# Tuning an antibody against a Streptomyces ANTAR domain-containing protein

The target is an ANTAR domain-containing protein from Streptomyces, represented by this sequence: MPIDAAAHFPIERQYVAIERDDLLKKIAGLEKEVGQLRQALVSHAVIDQAIGMVITHGRLLPDQGWDVLRTVSQNTNTKVRLIAEQIVQWPYSGRLPQDIQQALEAALARA

The starting antibody Fv, its heavy (HC) and light (LC) chains each numbered sequentially, is: VH: QITLKESGPTLVKPTQTLTLTCTVSGFSLTLYHIHWIRQPPGKALEWLGVIAMAGDIKYNAAFMSRLTITKDNSKNQVVLTMNNMDPVDTATYYCARNEGFVPTLAYWGQGTLVTVSS VL: DIQMTQSPSSLSASVGDRVTITCKASQDIRSWFAWYQQKPGKAPKLLIYDASKRFTGVPDRFSGSGYGTDFTFTISSLQPEDIATYFCQQQKEDPETFGQGTKLEIK

The two are predicted to dock like this:
Amino acid sequence: MPIDAAAHFPIERQYVAIERDDLLKKIAGLEKEVGQLRQALVSHAVIDQAIGMVITHGRLLPDQGWDVLRTVSQNTNTKVRLIAEQIVQWPYSGRLPQDIQQALEAALARA
Amino acid sequence: QITLKESGPTLVKPTQTLTLTCTVSGFSLTLYHIHWIRQPPGKALEWLGVIAMAGDIKYNAAFMSRLTITKDNSKNQVVLTMNNMDPVDTATYYCARNEGFVPTLAYWGQGTLVTVSS
Amino acid sequence: DIQMTQSPSSLSASVGDRVTITCKASQDIRSWFAWYQQKPGKAPKLLIYDASKRFTGVPDRFSGSGYGTDFTFTISSLQPEDIATYFCQQQKEDPETFGQGTKLEIK
């Protein structure tokens, strides 16, 4: 609650303007945070889809499916998200990049 | 156990339409790609096309104008239709399945010989 | 289309011999390459995929090598049951294409 001992209209307006500016900065910060969270959700969704495909073919548990993707990522020096993006295209394309296909087959054989 | 079996007519007259059915068991058509391949007597194998697990289709361009591949996942059936048959289309017709994430044809049906003659 | 040129077209060998068959692709196919065995009246059987990997249940005497355009299939010690036609396949691009085959006979 603003307190105005001098009771002038300009002082009260400055206080409201400062509060508005602070709220606009917080809104902008929250909008940025929401955008970042949305991007993370999209990234997790494609990885979860790839895990689903891997565990189906390998008869694995979900944690094992993640371990397969991580192993493929390490052996190909490729980010897990990029590997997942290739795997989710398999139902349509019938081909994976050859280094990914070879690493995936090897990882599934050891699982 | 994984099986594929081709069925349909063994004798077709020129200009007629061939319809072959590949019936599968031991796996789901929603998880694997199915290819059609033929082999004329004494000649090399010819790839005709593939229907992907998602239903997308690729055809060999040499046959594309008269070839249709469809499937019914619930019936475990993949159907090949080839229009305007000619004596040069006499061949053994196979369906085949990939393995895992590898496109290589690991499992084949026994094949069915289709003869095209008057 | 990628042409697969296979040689020889036929060969005869004795039990115990080392047999070598070659296949040449008209373009670089890296290791998108397989070898099959086909006996008369039977469907092809996959032997080697990815140019060099034996499929499940394939005996150790069968091997494959190569990368790019030149591929080799070897039977280290020929057995009587190996009488068949052998052929190669590329899977790099559509249409997938096959070699004309090598008919292997026992002397």

Nothing here is measured in a lab; every structure and every effect on binding is a computed prediction.

## The glutamine patch and the hydrophobic pocket

LC D50Y replaces an aspartate that hydrogen-bonds to target Q98 and Q102. Is the mutant predicted to bind more tightly or more loosely than the start? Far more loosely. It has no reliable modelled pose, but tyrosine may be too bulky for this polar spot. The start remains the working design.

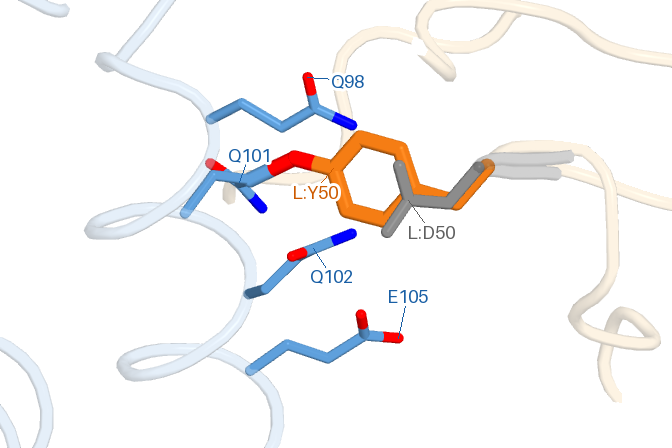
LC D50Y is shown with target Q98, Q101, Q102 and E105, with the old side chain gray, the new one orange and the target's residues blue. In every panel, a dashed line is a polar contact in that particular model; the text counts only contacts that most of the models share.

HC F101V shrinks a ring nestled among target M53, V54, H57, I87, W90, L96, L104 and L108. What is the predicted effect? Decline, and a steep one. No trustworthy pose emerges, though valine probably leaves much of this hydrophobic pocket empty. The phenylalanine stays.

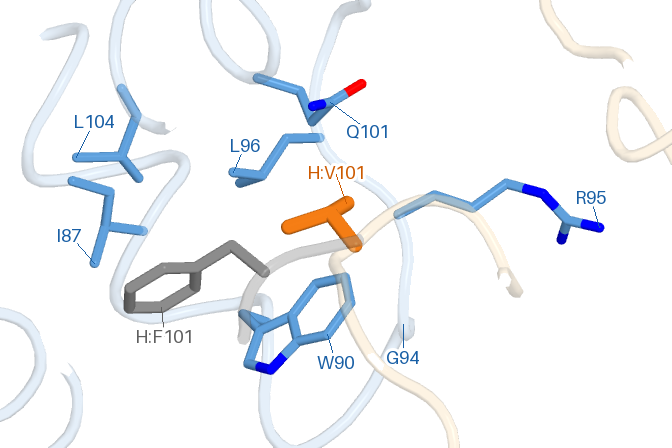
HC F101V is laid onto the earlier design's pose, among target I87, W90, L96 and L104.

## Around target P91 and Y92

HC H33M+A54W+K58N changes residues that hydrogen-bond to the target backbone at W90, P91 and S93, respectively. Keep or toss? Toss; predicted binding worsens. HC M33 still rests against target W90 and G94, and HC W54 against target P91 and Y92, while HC N58 makes no lasting contact. All those hydrogen bonds vanish, a plausible cause, though no single change can be blamed.

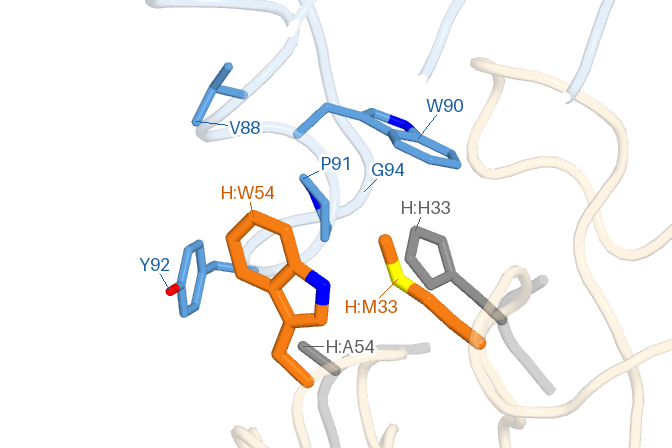
HC H33M and A54W appear with target W90, P91, Y92 and G94.

HC A54L+V102M + LC R30S alters the alanine bonded to target P91, a valine grazing target W90, Q101 and E105, and an arginine lying against target Q98. True or false: predicted binding falls below that of the working design? True, by a wide margin. Without a dependable pose, contacts cannot explain the loss, and the mutant is dropped.

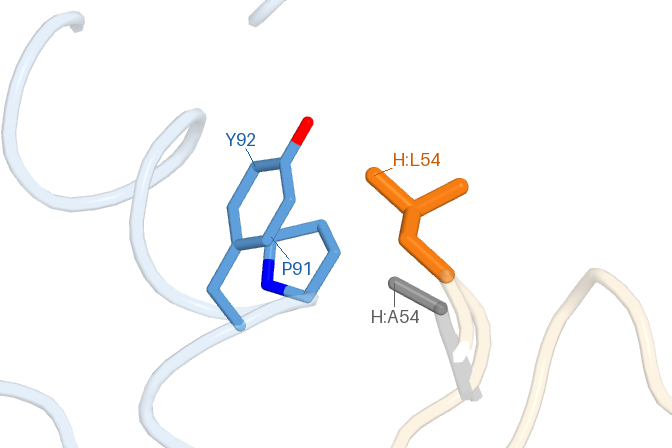
HC A54L is shown beside target P91 and Y92.

HC L31I+D56Y+V102P changes a leucine touching target T56, an aspartate touching target Y92 and the same lightly engaged valine. Is this a predicted improvement? No, a large regression, with no credible pose. Proline might distort the loop carrying HC F101, but either other change could be responsible. None is kept.

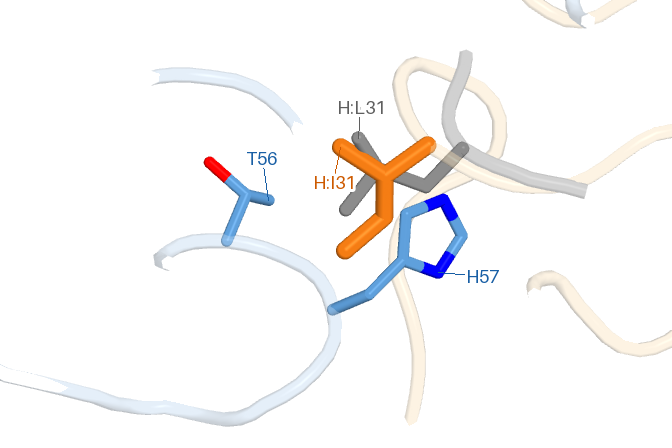
HC L31I is shown with target T56 and H57.

HC M53V shortens a side chain resting on target W90 and P91. Is modelled binding tighter or looser? Tighter, so this becomes the working design. Valine keeps that packing and adds a backbone hydrogen bond with target P91. Elsewhere, the HC L31 backbone bonds to target H57 and HC V102 meets target E105, while LC W32 leaves target L96. The smaller residue may let the loops settle differently.

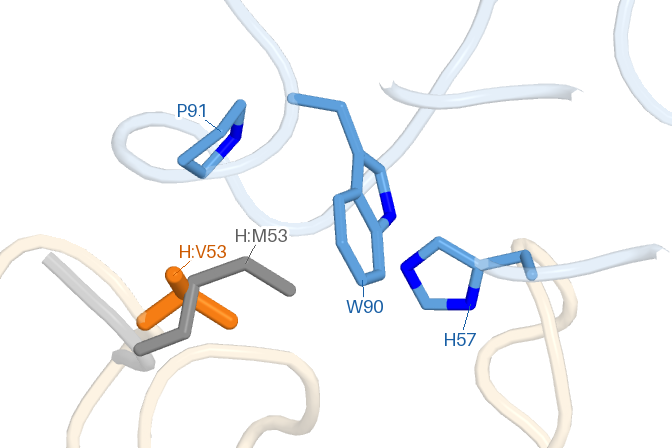
HC M53V appears with target H57, W90 and P91.

HC A52H enlarges an alanine that now only brushes target P91 and Y92. Which word describes the predicted effect? Improvement, and the change is carried forward. Histidine hydrogen-bonds to the backbone of target Y92 and touches target G94, apparently bridging a gap that alanine cannot.

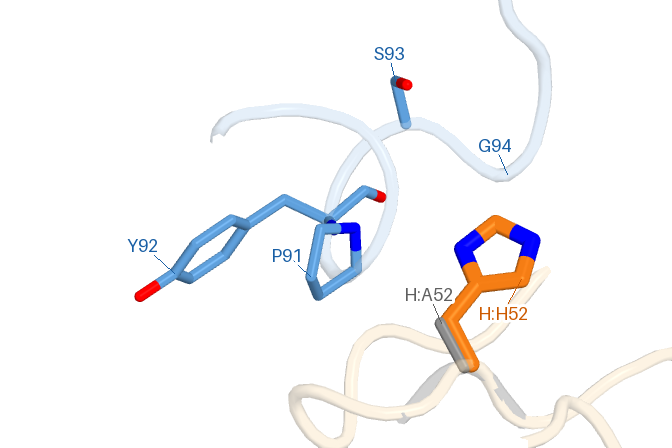
HC A52H is shown with target P91, Y92, S93 and G94.

HC V53M+D56N+E99K reverts the valine on target W90 and P91, replaces an aspartate now just skimming target Y92, and reverses the charge of a glutamate with no stable target partner. Keep or toss? Keep; predicted binding improves, and all three changes enter the working design.

HC M53 reaches the target's own M53 as well as its W90 and P91. HC N56 lies against target Y92 and bonds to its backbone, and HC K99 forms a salt bridge with target E105, though HC H52 loses target G94. Since valine earlier beat methionine, the new polar contacts are the likelier source of the gain, but no mutant isolates them.

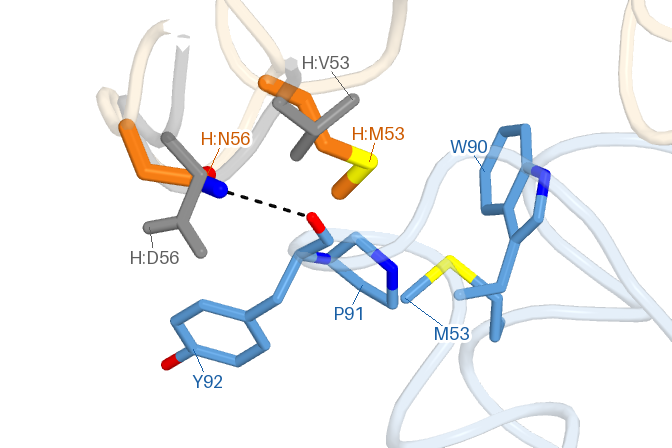
HC V53M and D56N appear with target M53, W90, P91 and Y92.

## The polar rim and the pocket's edge

LC S31T adds a methyl group to a serine that hydrogen-bonds to target Q98 and Q102. True or false: the mutant is expected to bind less well? False; it does about as well. Threonine makes the same bonds, suggesting that the shared hydroxyl is what matters. The working design keeps serine.

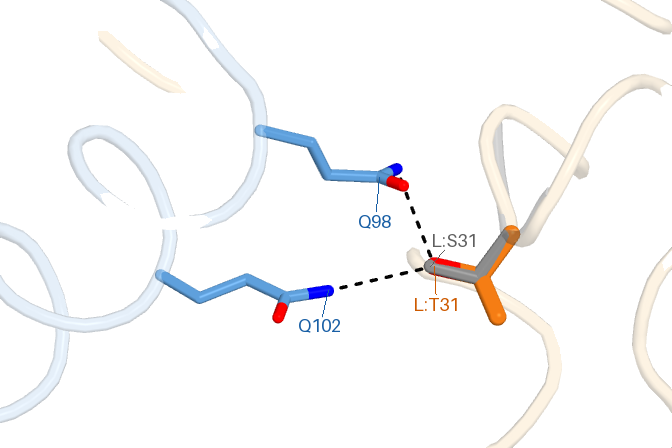
LC S31T is shown with target Q98 and Q102.

HC V102S puts a small polar residue where valine presses on target Q101 and E105. Does predicted binding improve? No, it is about the same, so valine stays. Of that packing, serine retains only target Q101, and LC D50 loses its bond to that glutamine. Gains elsewhere may compensate, including backbone hydrogen bonds from HC F101 to target W90 and from LC K92 to target R95.

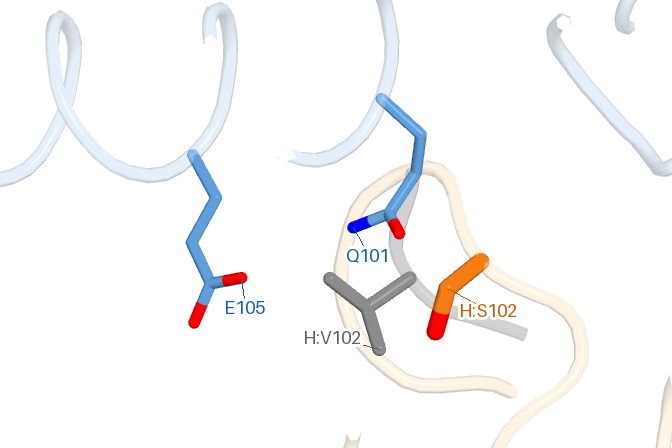
HC V102S appears beside target Q101 and E105.

HC G100W swaps a glycine that scarcely meets target W90 for the largest side chain. Is the predicted grip tighter or looser? Looser, and glycine stays. Tryptophan reaches target M53, V54 and H57, but HC L31 loses target T56 and H57, and HC M53 loses target M53. The ring seems to win its contacts by displacing its neighbours.

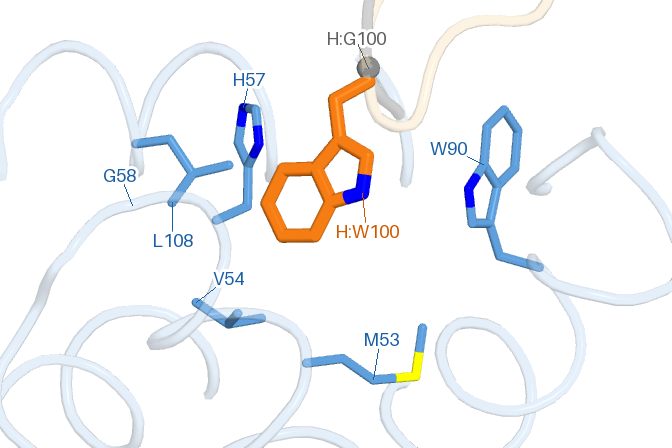
HC G100W is shown among target M53, V54, H57 and W90.

LC K92Q removes a positive charge in faint contact with target R95. The computed effect? Negligible. Glutamine is just as marginal, although LC W32 gains contact with target Q101. This side chain probably contributes little either way, and lysine remains.

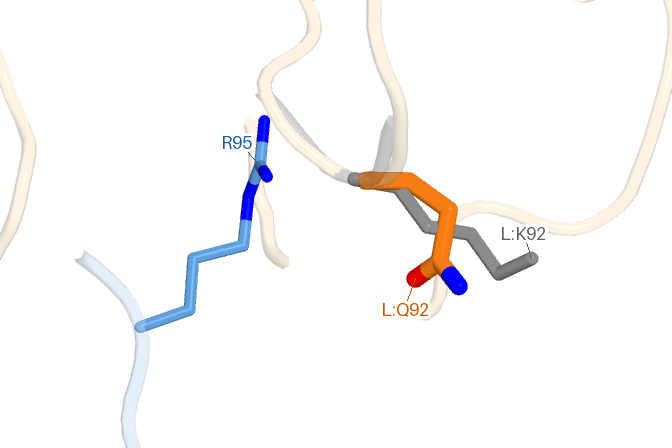
LC K92Q appears with target R95.

## The pocket, the neighbouring loop and target E105

HC F101V returns, now in a working design whose phenylalanine touches target M53, H57, W90, L96, L104 and L108. Keep or toss? Toss; modelled binding weakens. Valine contacts target W90, L96, L104 and E105 but misses target M53, H57 and L108, consistent with an underfilled pocket. The drop is milder than before, perhaps because the contacts added since help hold the antibody in place.

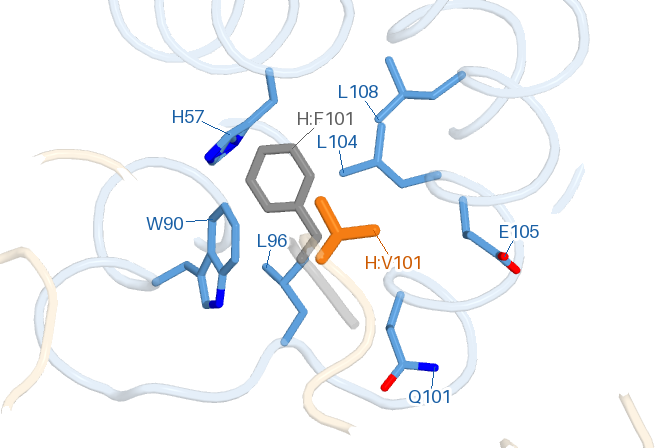
HC F101V is shown with target H57, W90, L96, L104 and L108.

HC H52S+P103L + LC Y49H replaces the histidine bonded to target Y92, a proline grazing target G94 and Q101, and a framework tyrosine that hydrogen-bonds to target E105. True or false: predicted binding suffers? True, and badly, so the mutant is discarded.

HC S52 bonds to the backbone of target P91 instead, and the HC L103 backbone bonds to target Q101. LC H49 has no persistent contact, and LC E96 loses a salt bridge with target R95. The losses probably outweigh the new bonds, though each change's share is unknown.

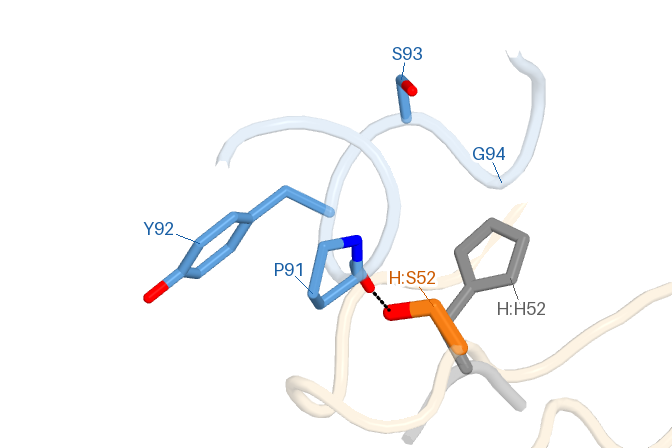
HC H52S appears with target P91, Y92, S93 and G94.

HC F101W + LC R30Y+Y49H changes the pocket phenylalanine, an arginine now only brushing target Q98, and the tyrosine on target E105. Is this an improvement in predicted binding? No, a regression, and it is set aside. Tryptophan adds target V54 and I87 and a backbone bond to target W90, but loses target L108. LC Y30 stays peripheral, and LC H49 again lets go of target E105. That loss may be the cause, so tryptophan itself is not ruled out.

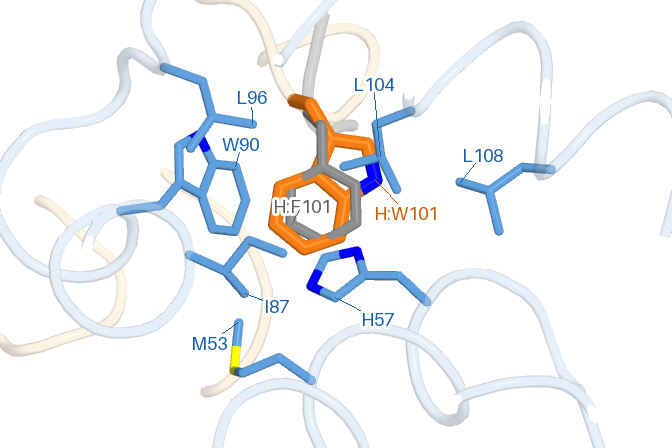
HC F101W is shown among target M53, H57, I87, W90, L96, L104 and L108.

HC H33F+V102T + LC Q91V alters a histidine against target W90, P91 and G94, the valine on target Q101 and E105, and a glutamine whose backbone bonds to target R95. Tighter or looser? Neither; predicted binding is about equal, and the working design stands.

HC F33 keeps the packing, and LC V91 keeps the backbone bond. HC T102 adds hydrogen bonds to target Q101 and E105, but LC Y49 loses target E105 and HC H52 stops packing against target Y92. The gains and losses may simply cancel.

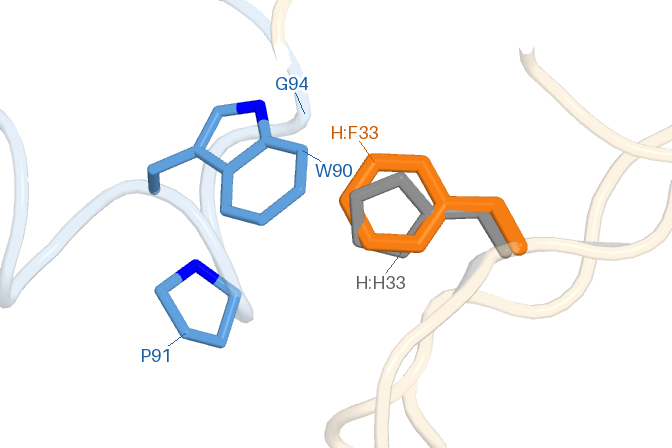
HC H33F appears with target W90, P91 and G94.

## The whole interface

The best design overall is the start with HC A52H+D56N+E99K, and it is predicted to bind far better than the starting antibody, in a confidently modelled pose.

Its sequence is: VH: QITLKESGPTLVKPTQTLTLTCTVSGFSLTLYHIHWIRQPPGKALEWLGVIHMAGNIKYNAAFMSRLTITKDNSKNQVVLTMNNMDPVDTATYYCARNKGFVPTLAYWGQGTLVTVSS VL: DIQMTQSPSSLSASVGDRVTITCKASQDIRSWFAWYQQKPGKAPKLLIYDASKRFTGVPDRFSGSGYGTDFTFTISSLQPEDIATYFCQQQKEDPETFGQGTKLEIK

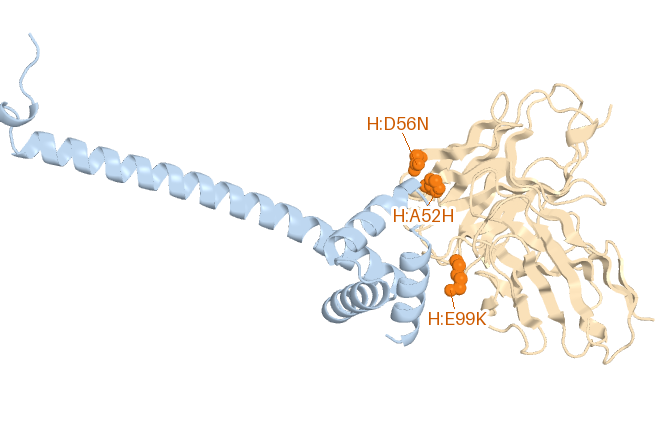
The whole final complex is shown with the target pale blue, the binder pale orange and the side chains that differ from the start as orange spheres.

The predictions favor a large hydrophobic ring at HC 101, filling the pocket lined by target M53, H57, W90, L96, L104 and L108. Beside it, they favor polar side chains that reach the backbone of target Y92: histidine at HC 52 and, less certainly, asparagine at HC 56. HC A54 supplies a backbone bond to target P91, and HC 53 suits a hydrophobic residue, with valine ahead of methionine in the only direct comparison.

Around the rim, the favored design pairs target E105 with HC K99, LC K53 and LC Y49, and target R95 with the acidic LC D94 and E96. Small polar residues at LC 31 and LC 50 serve the target's glutamines. Threonine at LC 31, glutamine at LC 92 and serine at HC 102 are tolerated without predicted gain.

The predictions argue against shrinking HC F101 and against bulky rings at HC 100 or LC 50. Larger residues at HC 54 and histidine at LC 49 are suspect too, though they appear only alongside other changes. On this target, a new contact seems most useful when it leaves the pocket filled and the neighbouring hydrogen bonds intact.